The target is a substrate-binding domain-containing protein from Staphylococcus xylosus.

Target sequence: MKEKIYVVSKPPIDITDLPHLPRIYYNTDTSLNKLIDDWWIGKFIEPPSITINADNMETSKEFVQNGLGFSILPGILLRDDDNLSKIPCLDQQGNYIIRNTHMILKEQYLNNTVVRAFYNFMKEVNLEF

Starting minibinder: SNRLRLLSVEIEFDEYGRVVEIRFSVFLGGRIYYFLLEFDYSDGKMKVTLYQKPSYGSDEVLLLREANSMDEMLAIMREVFEEQN

Predicted starting complex, target first:
């Protein structure tokens, strides 16, 4: 599954101001963290001004909705009736930054019966639900 | 729609190449759910425990289920996913 990543704020903001605006951070998996960090490093010289550490991305979204800062959130969490400004994250070439949930399978992973069983199950339930 | 989508997966292996943890999250019914599978090989047999957590990396446990094989655990996971709607 592919999804876009957005800078989300309650009042609209100028994306060039981000290093000076309060960022709401949240705990998430390593791959999403790296995706966001790489985007930030590719776009800004300055580090982000992290002012709040939320336990998860849903809580981070709630803090944005209360005007406490901006967050960088996957599109799956965002709805049109959230009353939030969304600016898509773009790379240096103007392409969307995409979160991809595909597992990268190495040869040794394919030989592991537990990993294969998990992967096949998750593909199967994706089609059923 | 109740379409389930896998959002993230992190897999840990022991020094023998056996899976010891799978940390994963899914999107289902408009919400994100966080899970941990733990594998124990102590008595020469696989024991698998499923934990549901309120967030990534939390020590709190919302649900715990145990199984003696991966196939048994996958059936349990299907039931758990069905109950989250």
């Amino acid at each position: 599954m592919k999804e876009k990543i957005y800078v989300v704020s309650k009042p609209p903001i100028d994306i060039t101001d981000l290093p000076h605006l309060p960022r709401i951070y949240y705990n998430t998996d390593t791959s999403l963290n790296k995706l966001i960090d790489d985007w930030w490093i590719g776009k800004f010289i300055e580090p982000p001004s992290i002012t709040i550490n939320a336990d998860n991305m849903e809580t981070s979204k709630e803090f944005v909705q209360n005007g406490l800062g901006f967050s960088i959130l996957p599109g799956i969490l965002l709805r049109d009736d959230d009353n939030l400004s969304k600016i898509p994250c773009l790379d240096q070439q103007g392409n969307y930054i995409i979160r991809n949930t595909h597992m990268i399978l190495k040869e040794q992973y394919l030989n592991n019966t537990v990993v294969r069983a998990f992967y096949n199950f998750m593909k199967e339930v994706n089609l059923e639900f | 729609s109740n379409r389930l989508r896998l959002l993230s997966v992190e897999i840990e292996f022991d020094e023998y190449g056996r899976v010891v943890e799978i940390r994963f999250s899914v999107f289902l019914g408009g919400r994100i759910y966080y899970f941990l599978l733990e594998f124990d090989y102590s008595d020469g047999k696989m024991k698998v425990t499923l934990y549901q957590k309120p967030s990534y990396g939390s020590d709190e446990v919302l649900l715990l289920r145990e199984a003696n094989s991966m196939d048994e655990m996958l059936a349990i996971m299907r039931e758990v996913f069905e109950e989250q709607n």

All structures and changes in binding described here are computed, not measured.

## Design 1

If Phe27 to His is built into this binder, the target is predicted to find it an essentially unchanged partner. Either ring, on the binder's second strand, rests against target Ile76. The starting sequence remains the baseline.

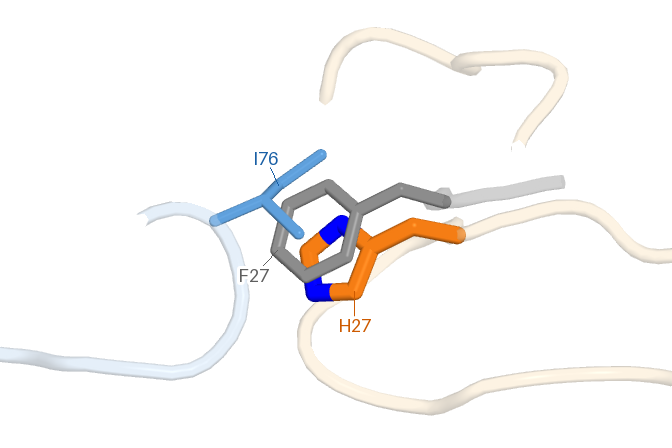
Phe27 to His beside target Ile76, with the old side chain gray, the new one orange and the target blue. These views use one predicted model apiece and draw its polar contacts as dashes; some don't hold up in repeat predictions, and the text doesn't count them.

## Design 2

Carrying Leu6 to Ala and Glu10 to Trp, the binder underperforms the baseline in predicted binding. On the first strand, position 6 trades target Met122 for Met103, while position 10 gives up its hydrogen bonds to target Thr30 and leans on Asp29. Losing those bonds may be the cost, though neither mutation is tested alone.

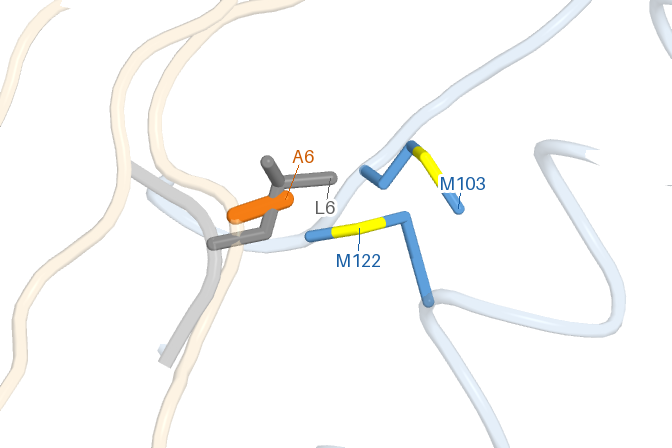
Leu6 to Ala, with target Met103 and Met122.

## Design 3

For Phe27 to Tyr with Leu37 to Tyr, the predicted trend in binding is flat. These strand positions keep their respective target partners, Ile76 and Phe118, so both appear to accommodate a tyrosine without profiting from it.

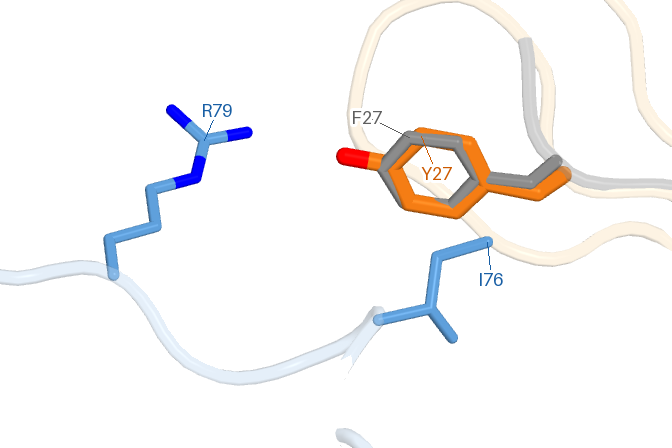
Phe27 to Tyr, with target Ile76 and Arg79.

## Design 4

My read on Ile32 to Val with Arg78 to Met: probably no real difference in predicted affinity. Val32, on the third strand, adds a backbone hydrogen bond to target Glu58. On the helix, position 78 exchanges salt bridges with target Glu124 and Glu128 for nonpolar contact with Val125 and Phe129. Gains and losses may cancel.

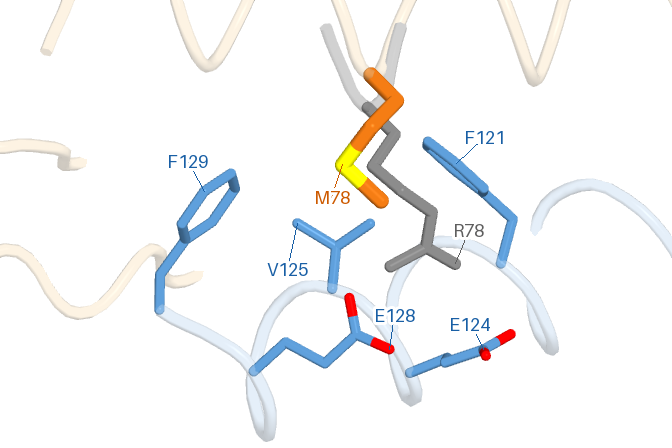
Arg78 to Met, with target Phe121, Glu124, Val125, Glu128 and Phe129.

## Design 5

With Arg5 to Ile and Gly57 to Tyr built in, the target is expected to find the binder a tighter partner. Ile5, on the first strand, keeps target Met1 but lets go of Ile76. Loop position 57, previously without a lasting contact, now lies against target Thr28 and Asp29 and hydrogen-bonds to Thr30. Binder Ser8 also gains hydrogen bonds to target Asp29 and Arg99. The tyrosine's reach is a plausible explanation, but its effect is not isolated. Both mutations enter the baseline.

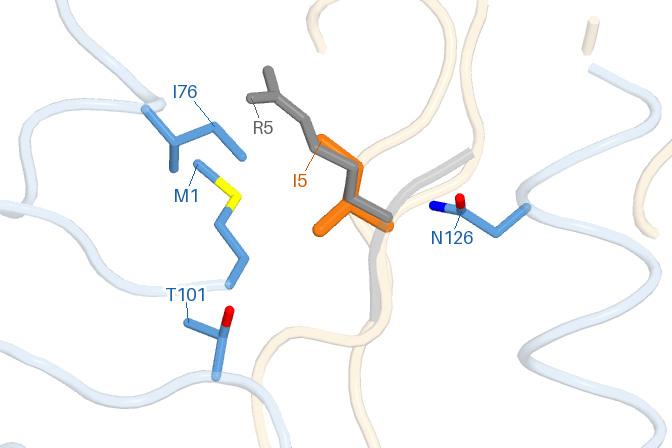
Arg5 to Ile, with target Met1, Ile76, Thr101 and Asn126.

## Design 6

The binder carrying Arg31 to His, Tyr56 to Ser and Phe81 to Ile falls short of the baseline in modelled binding. Position 31 only grazes target Glu58 either way. Ser56 loses the loop tyrosine's contact with target Thr28 and Asp29, and Ile81, on the helix, no longer reaches target Met122. Removing either aromatic ring could be responsible.

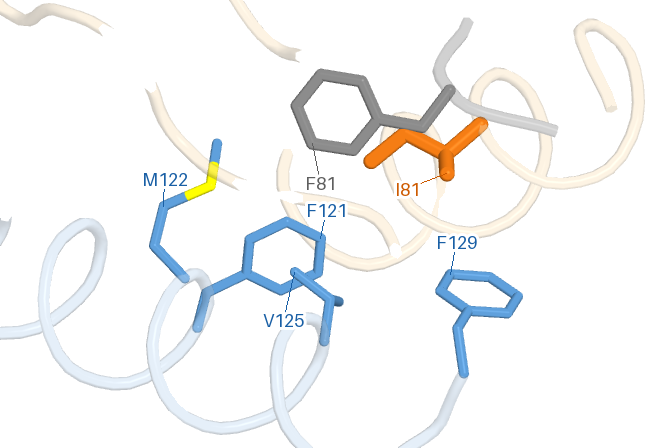
Phe81 to Ile, with target Phe121, Met122, Val125 and Phe129.

## Design 7

For Leu6 to Ser with Leu74 to Ser, computed binding holds about level. Position 6 goes from packing against target Phe118, Tyr119 and Met122 to only glancing contacts, and helix position 74 keeps target Phe121 but loses Ala117. New contacts elsewhere, including binder Phe24 against target Met122, may compensate.

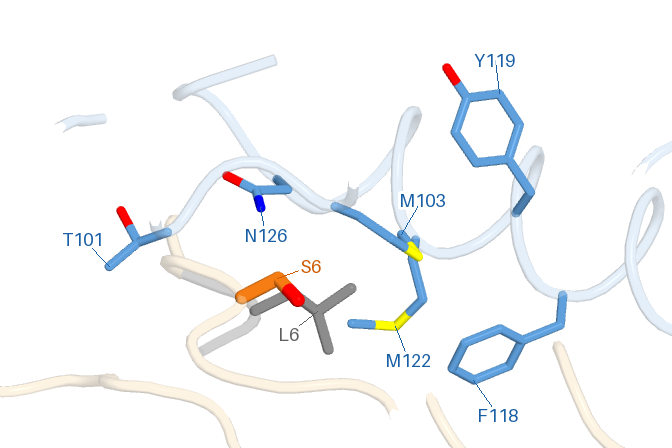
Leu6 to Ser, with target residues including Phe118, Tyr119 and Met122.

## Design 8

I read Leu7 to Tyr as a probable gain in predicted affinity. The leucine, on the first strand, touches only target Ile76. Tyrosine keeps that contact, extends to target Thr101 and Glu3, and hydrogen-bonds to the latter. A ring with a polar tip seems well suited to this partly nonpolar, partly polar patch. Tyr7 joins the baseline.

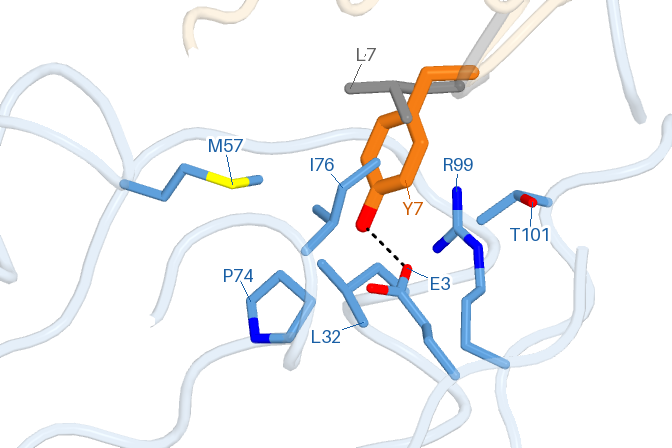
Leu7 to Tyr, with target residues including Glu3, Ile76, Arg99 and Thr101.

## Design 9

If Arg3 to Lys and Ile11 to Pro are introduced, the target is predicted to find much the same partner. Loop position 3 loses a faint contact with target Asn126, and first-strand position 11 moves from target Val115 to Leu105 and Tyr109. Binder Tyr7 gains a backbone hydrogen bond to target Arg99 as binder Ser8 loses its bonds to target Asp29 and Arg99, suggesting an even trade.

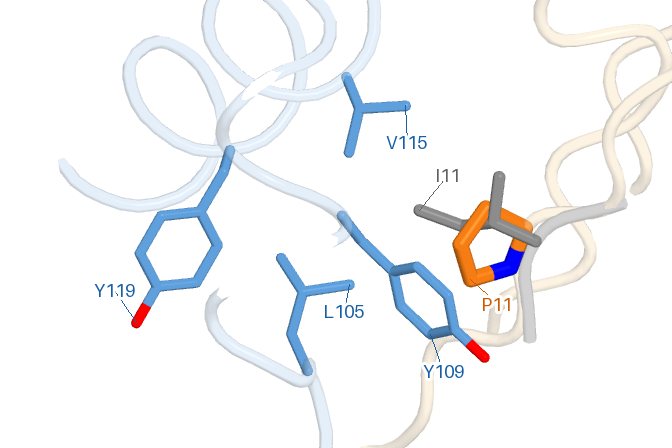
Ile11 to Pro, with target Leu105, Tyr109, Val115 and Tyr119.

## Design 10

Carrying Arg18 to Leu and Arg31 to Pro, the binder trails the baseline in predicted binding. The contacts explain little: loop position 18 loses a marginal touch on target Asn112, and position 31 still brushes target Glu58. Proline lacks a backbone amide hydrogen and might disturb the third strand, but that is conjecture.

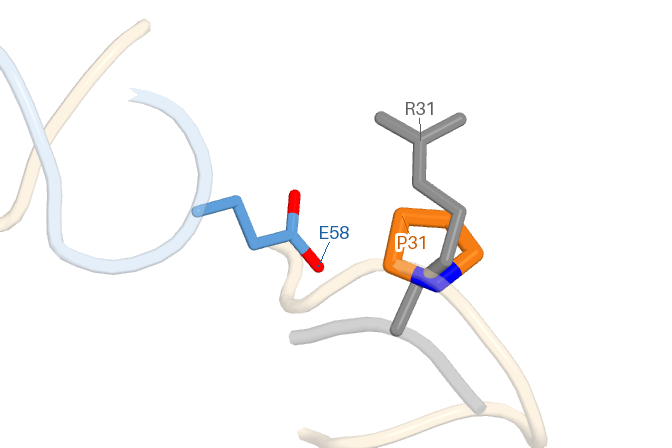
Arg31 to Pro, with target Glu58.

## Design 11

For Ile11 to Pro alone, predicted binding moves in neither direction. Proline again leaves target Val115 for Leu105 and Tyr109, with the same exchange of hydrogen bonds as in design 9. That rearrangement therefore traces to the proline.

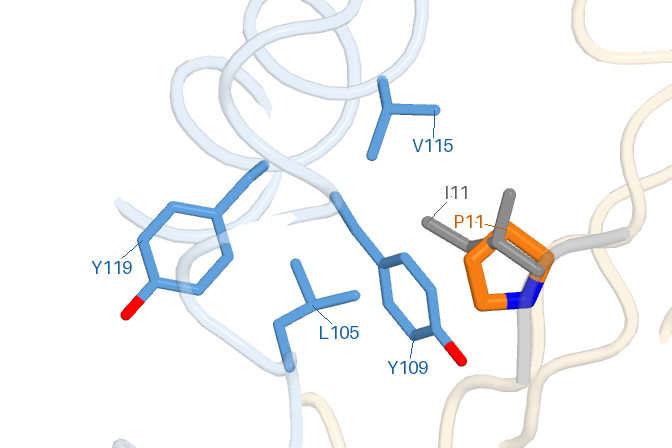
Ile11 to Pro, with target Leu105, Tyr109, Val115 and Tyr119.

## Design 12

My read on Leu6 to Trp: probably a loss in computed affinity. Tryptophan retains target Phe118, Tyr119 and Met122, adding Met103 and a backbone hydrogen bond to Asn126. However, binder Ser8 loses its bonds to target Asp29 and Arg99, and binder Ser55 leaves target Asn27. The bulky ring may compromise the wider fit despite its local gains.

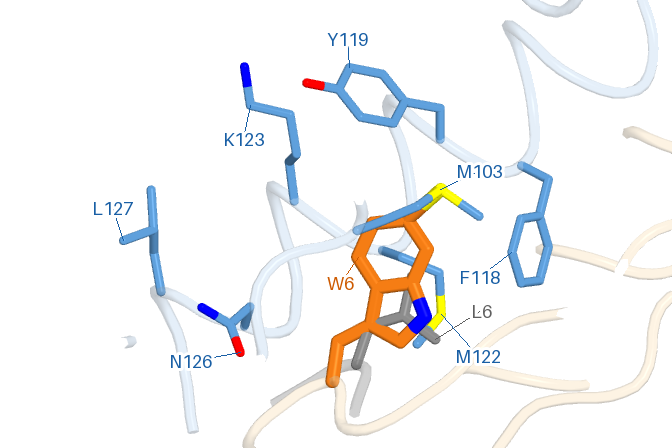
Leu6 to Trp, with target residues including Met103, Phe118, Tyr119, Met122 and Asn126.

## Design 13

If Arg3 to Lys, Ile11 to Pro and Ser55 to Gly are combined, the target is predicted to find a tighter partner. Lys3 stays peripheral, and position 11 swaps target Val115 for Tyr109. Loop position 55 gives up contact with target Asn27 and a hydrogen bond to the backbone of target Asp55, now only skimming that residue and Asn56.

Only Gly55 separates this from design 9, so it makes the difference in this background. Its contacts do not explain why, though glycine's flexibility may let the loop settle better. All three mutations enter the baseline.

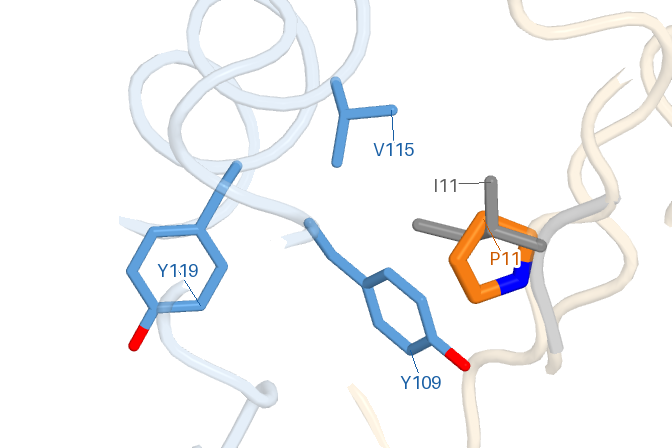
Ile11 to Pro, with target Tyr109, Val115 and Tyr119.

## Design 14

The binder carrying Tyr7 to Leu, Ser42 to Lys and Tyr56 to Arg falls far below the baseline in modelled binding. Position 7 loses its side-chain hydrogen bonds to target Glu3 and Arg99, and position 56 leaves target Thr28 and Asp29 for Thr59 and Phe63. Loop position 42 stays off the interface. The binder shifts on the target, plausibly because two anchoring tyrosines disappear together.

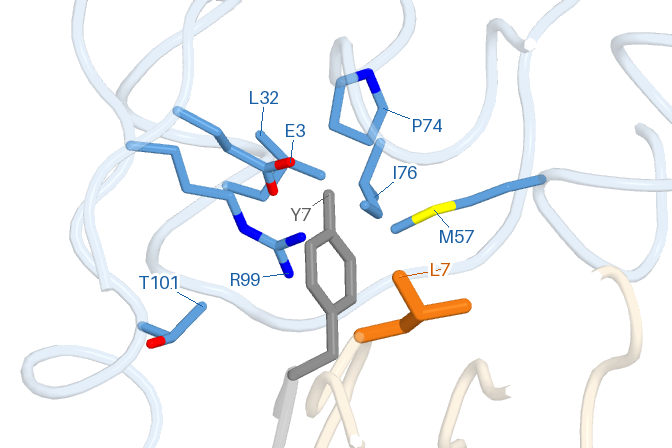
Tyr7 to Leu, with target residues including Glu3, Met57, Ile76 and Arg99.

## Design 15

For Phe13 to Leu with Glu82 to Lys, the predicted direction of binding is upward. Leu13, on the first strand, keeps target Tyr109 but releases Asn112 and Val115, and binder Pro11 picks up that valine. Helix position 82 still rests on target Phe129. Lysine may better suit this acidic end of the target, although no new salt bridge appears and neither mutation is isolated. Both join the baseline.

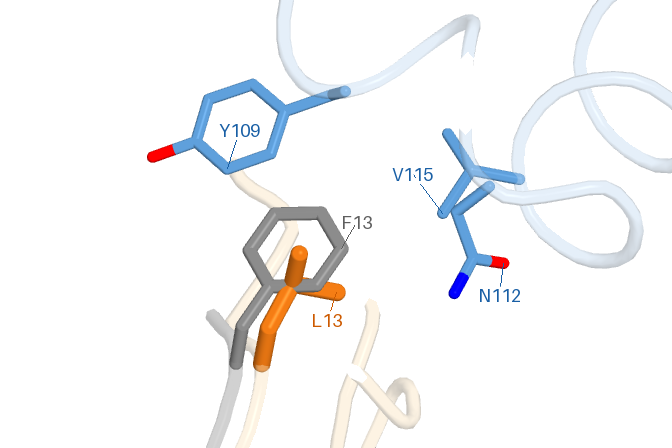
Phe13 to Leu, with target Tyr109, Asn112 and Val115.

## Design 16

I read Val9 to Asp as a large loss in predicted affinity. Valine, on the first strand, sits against target Ile104 and Leu105, whereas aspartate finds no stable partner. The binder repositions, and its Tyr7 loses target Glu3. The likely cause is the cost of burying a charge against a nonpolar surface.

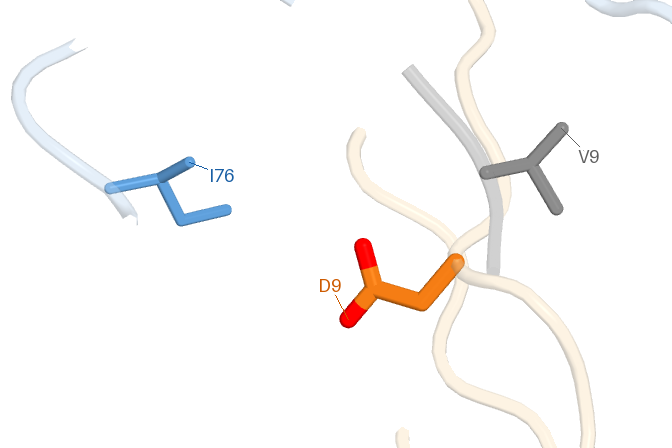
Val9 to Asp, with the old binder laid onto the new pose and target Ile76 drawn.

## What the target wants

The best overall is design 15, predicted to bind far better than the start. It carries Arg3 to Lys, Arg5 to Ile, Leu7 to Tyr, Ile11 to Pro, Phe13 to Leu, Ser55 to Gly, Gly57 to Tyr and Glu82 to Lys.

Final sequence: SNKLILYSVEPELDEYGRVVEIRFSVFLGGRIYYFLLEFDYSDGKMKVTLYQKPGYYSDEVLLLREANSMDEMLAIMREVFKEQN

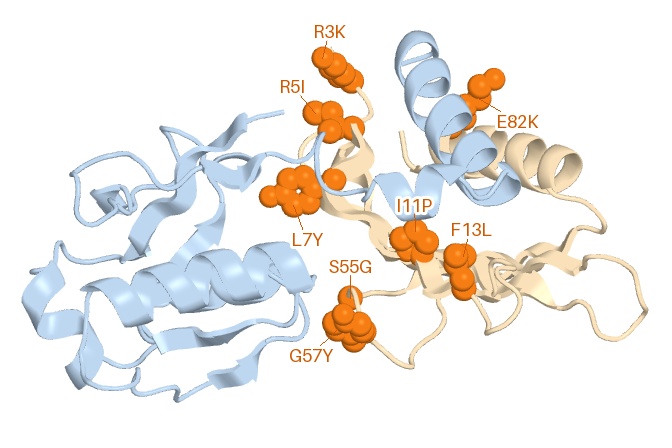
The final complex, with the target pale blue, the binder pale orange and side chains that differ from the start as orange spheres.

The predictions favor a broad nonpolar face against target Val114, Val115, Phe118, Phe121, Met122 and Phe129, supplied by binder residues including Leu6, Val19, Ile22, Phe24, Met70, Met77 and Phe81. Along the binder's first strand, they favor tyrosine at 7 to reach target Glu3 and a nonpolar residue at 9 against target Ile104 and Leu105. Binder Glu10, which hydrogen-bonds to target Thr30, also looks worth keeping.

In the binder's loop, the favored combination is glycine at 55 and tyrosine at 56, the latter against target Thr28 and Asp29. Binder Ile5 with Tyr57, and Leu13 with Lys82, are supported only as pairs, and Tyr57 holds no steady contact in the final model. Position 27 accepts each aromatic ring tried.

The predictions argue most clearly against aspartate at binder position 9 and tryptophan at 6. With less certainty, because other mutations accompany them, they also disfavor proline at 31 and replacing Glu10, Tyr56 or Phe81.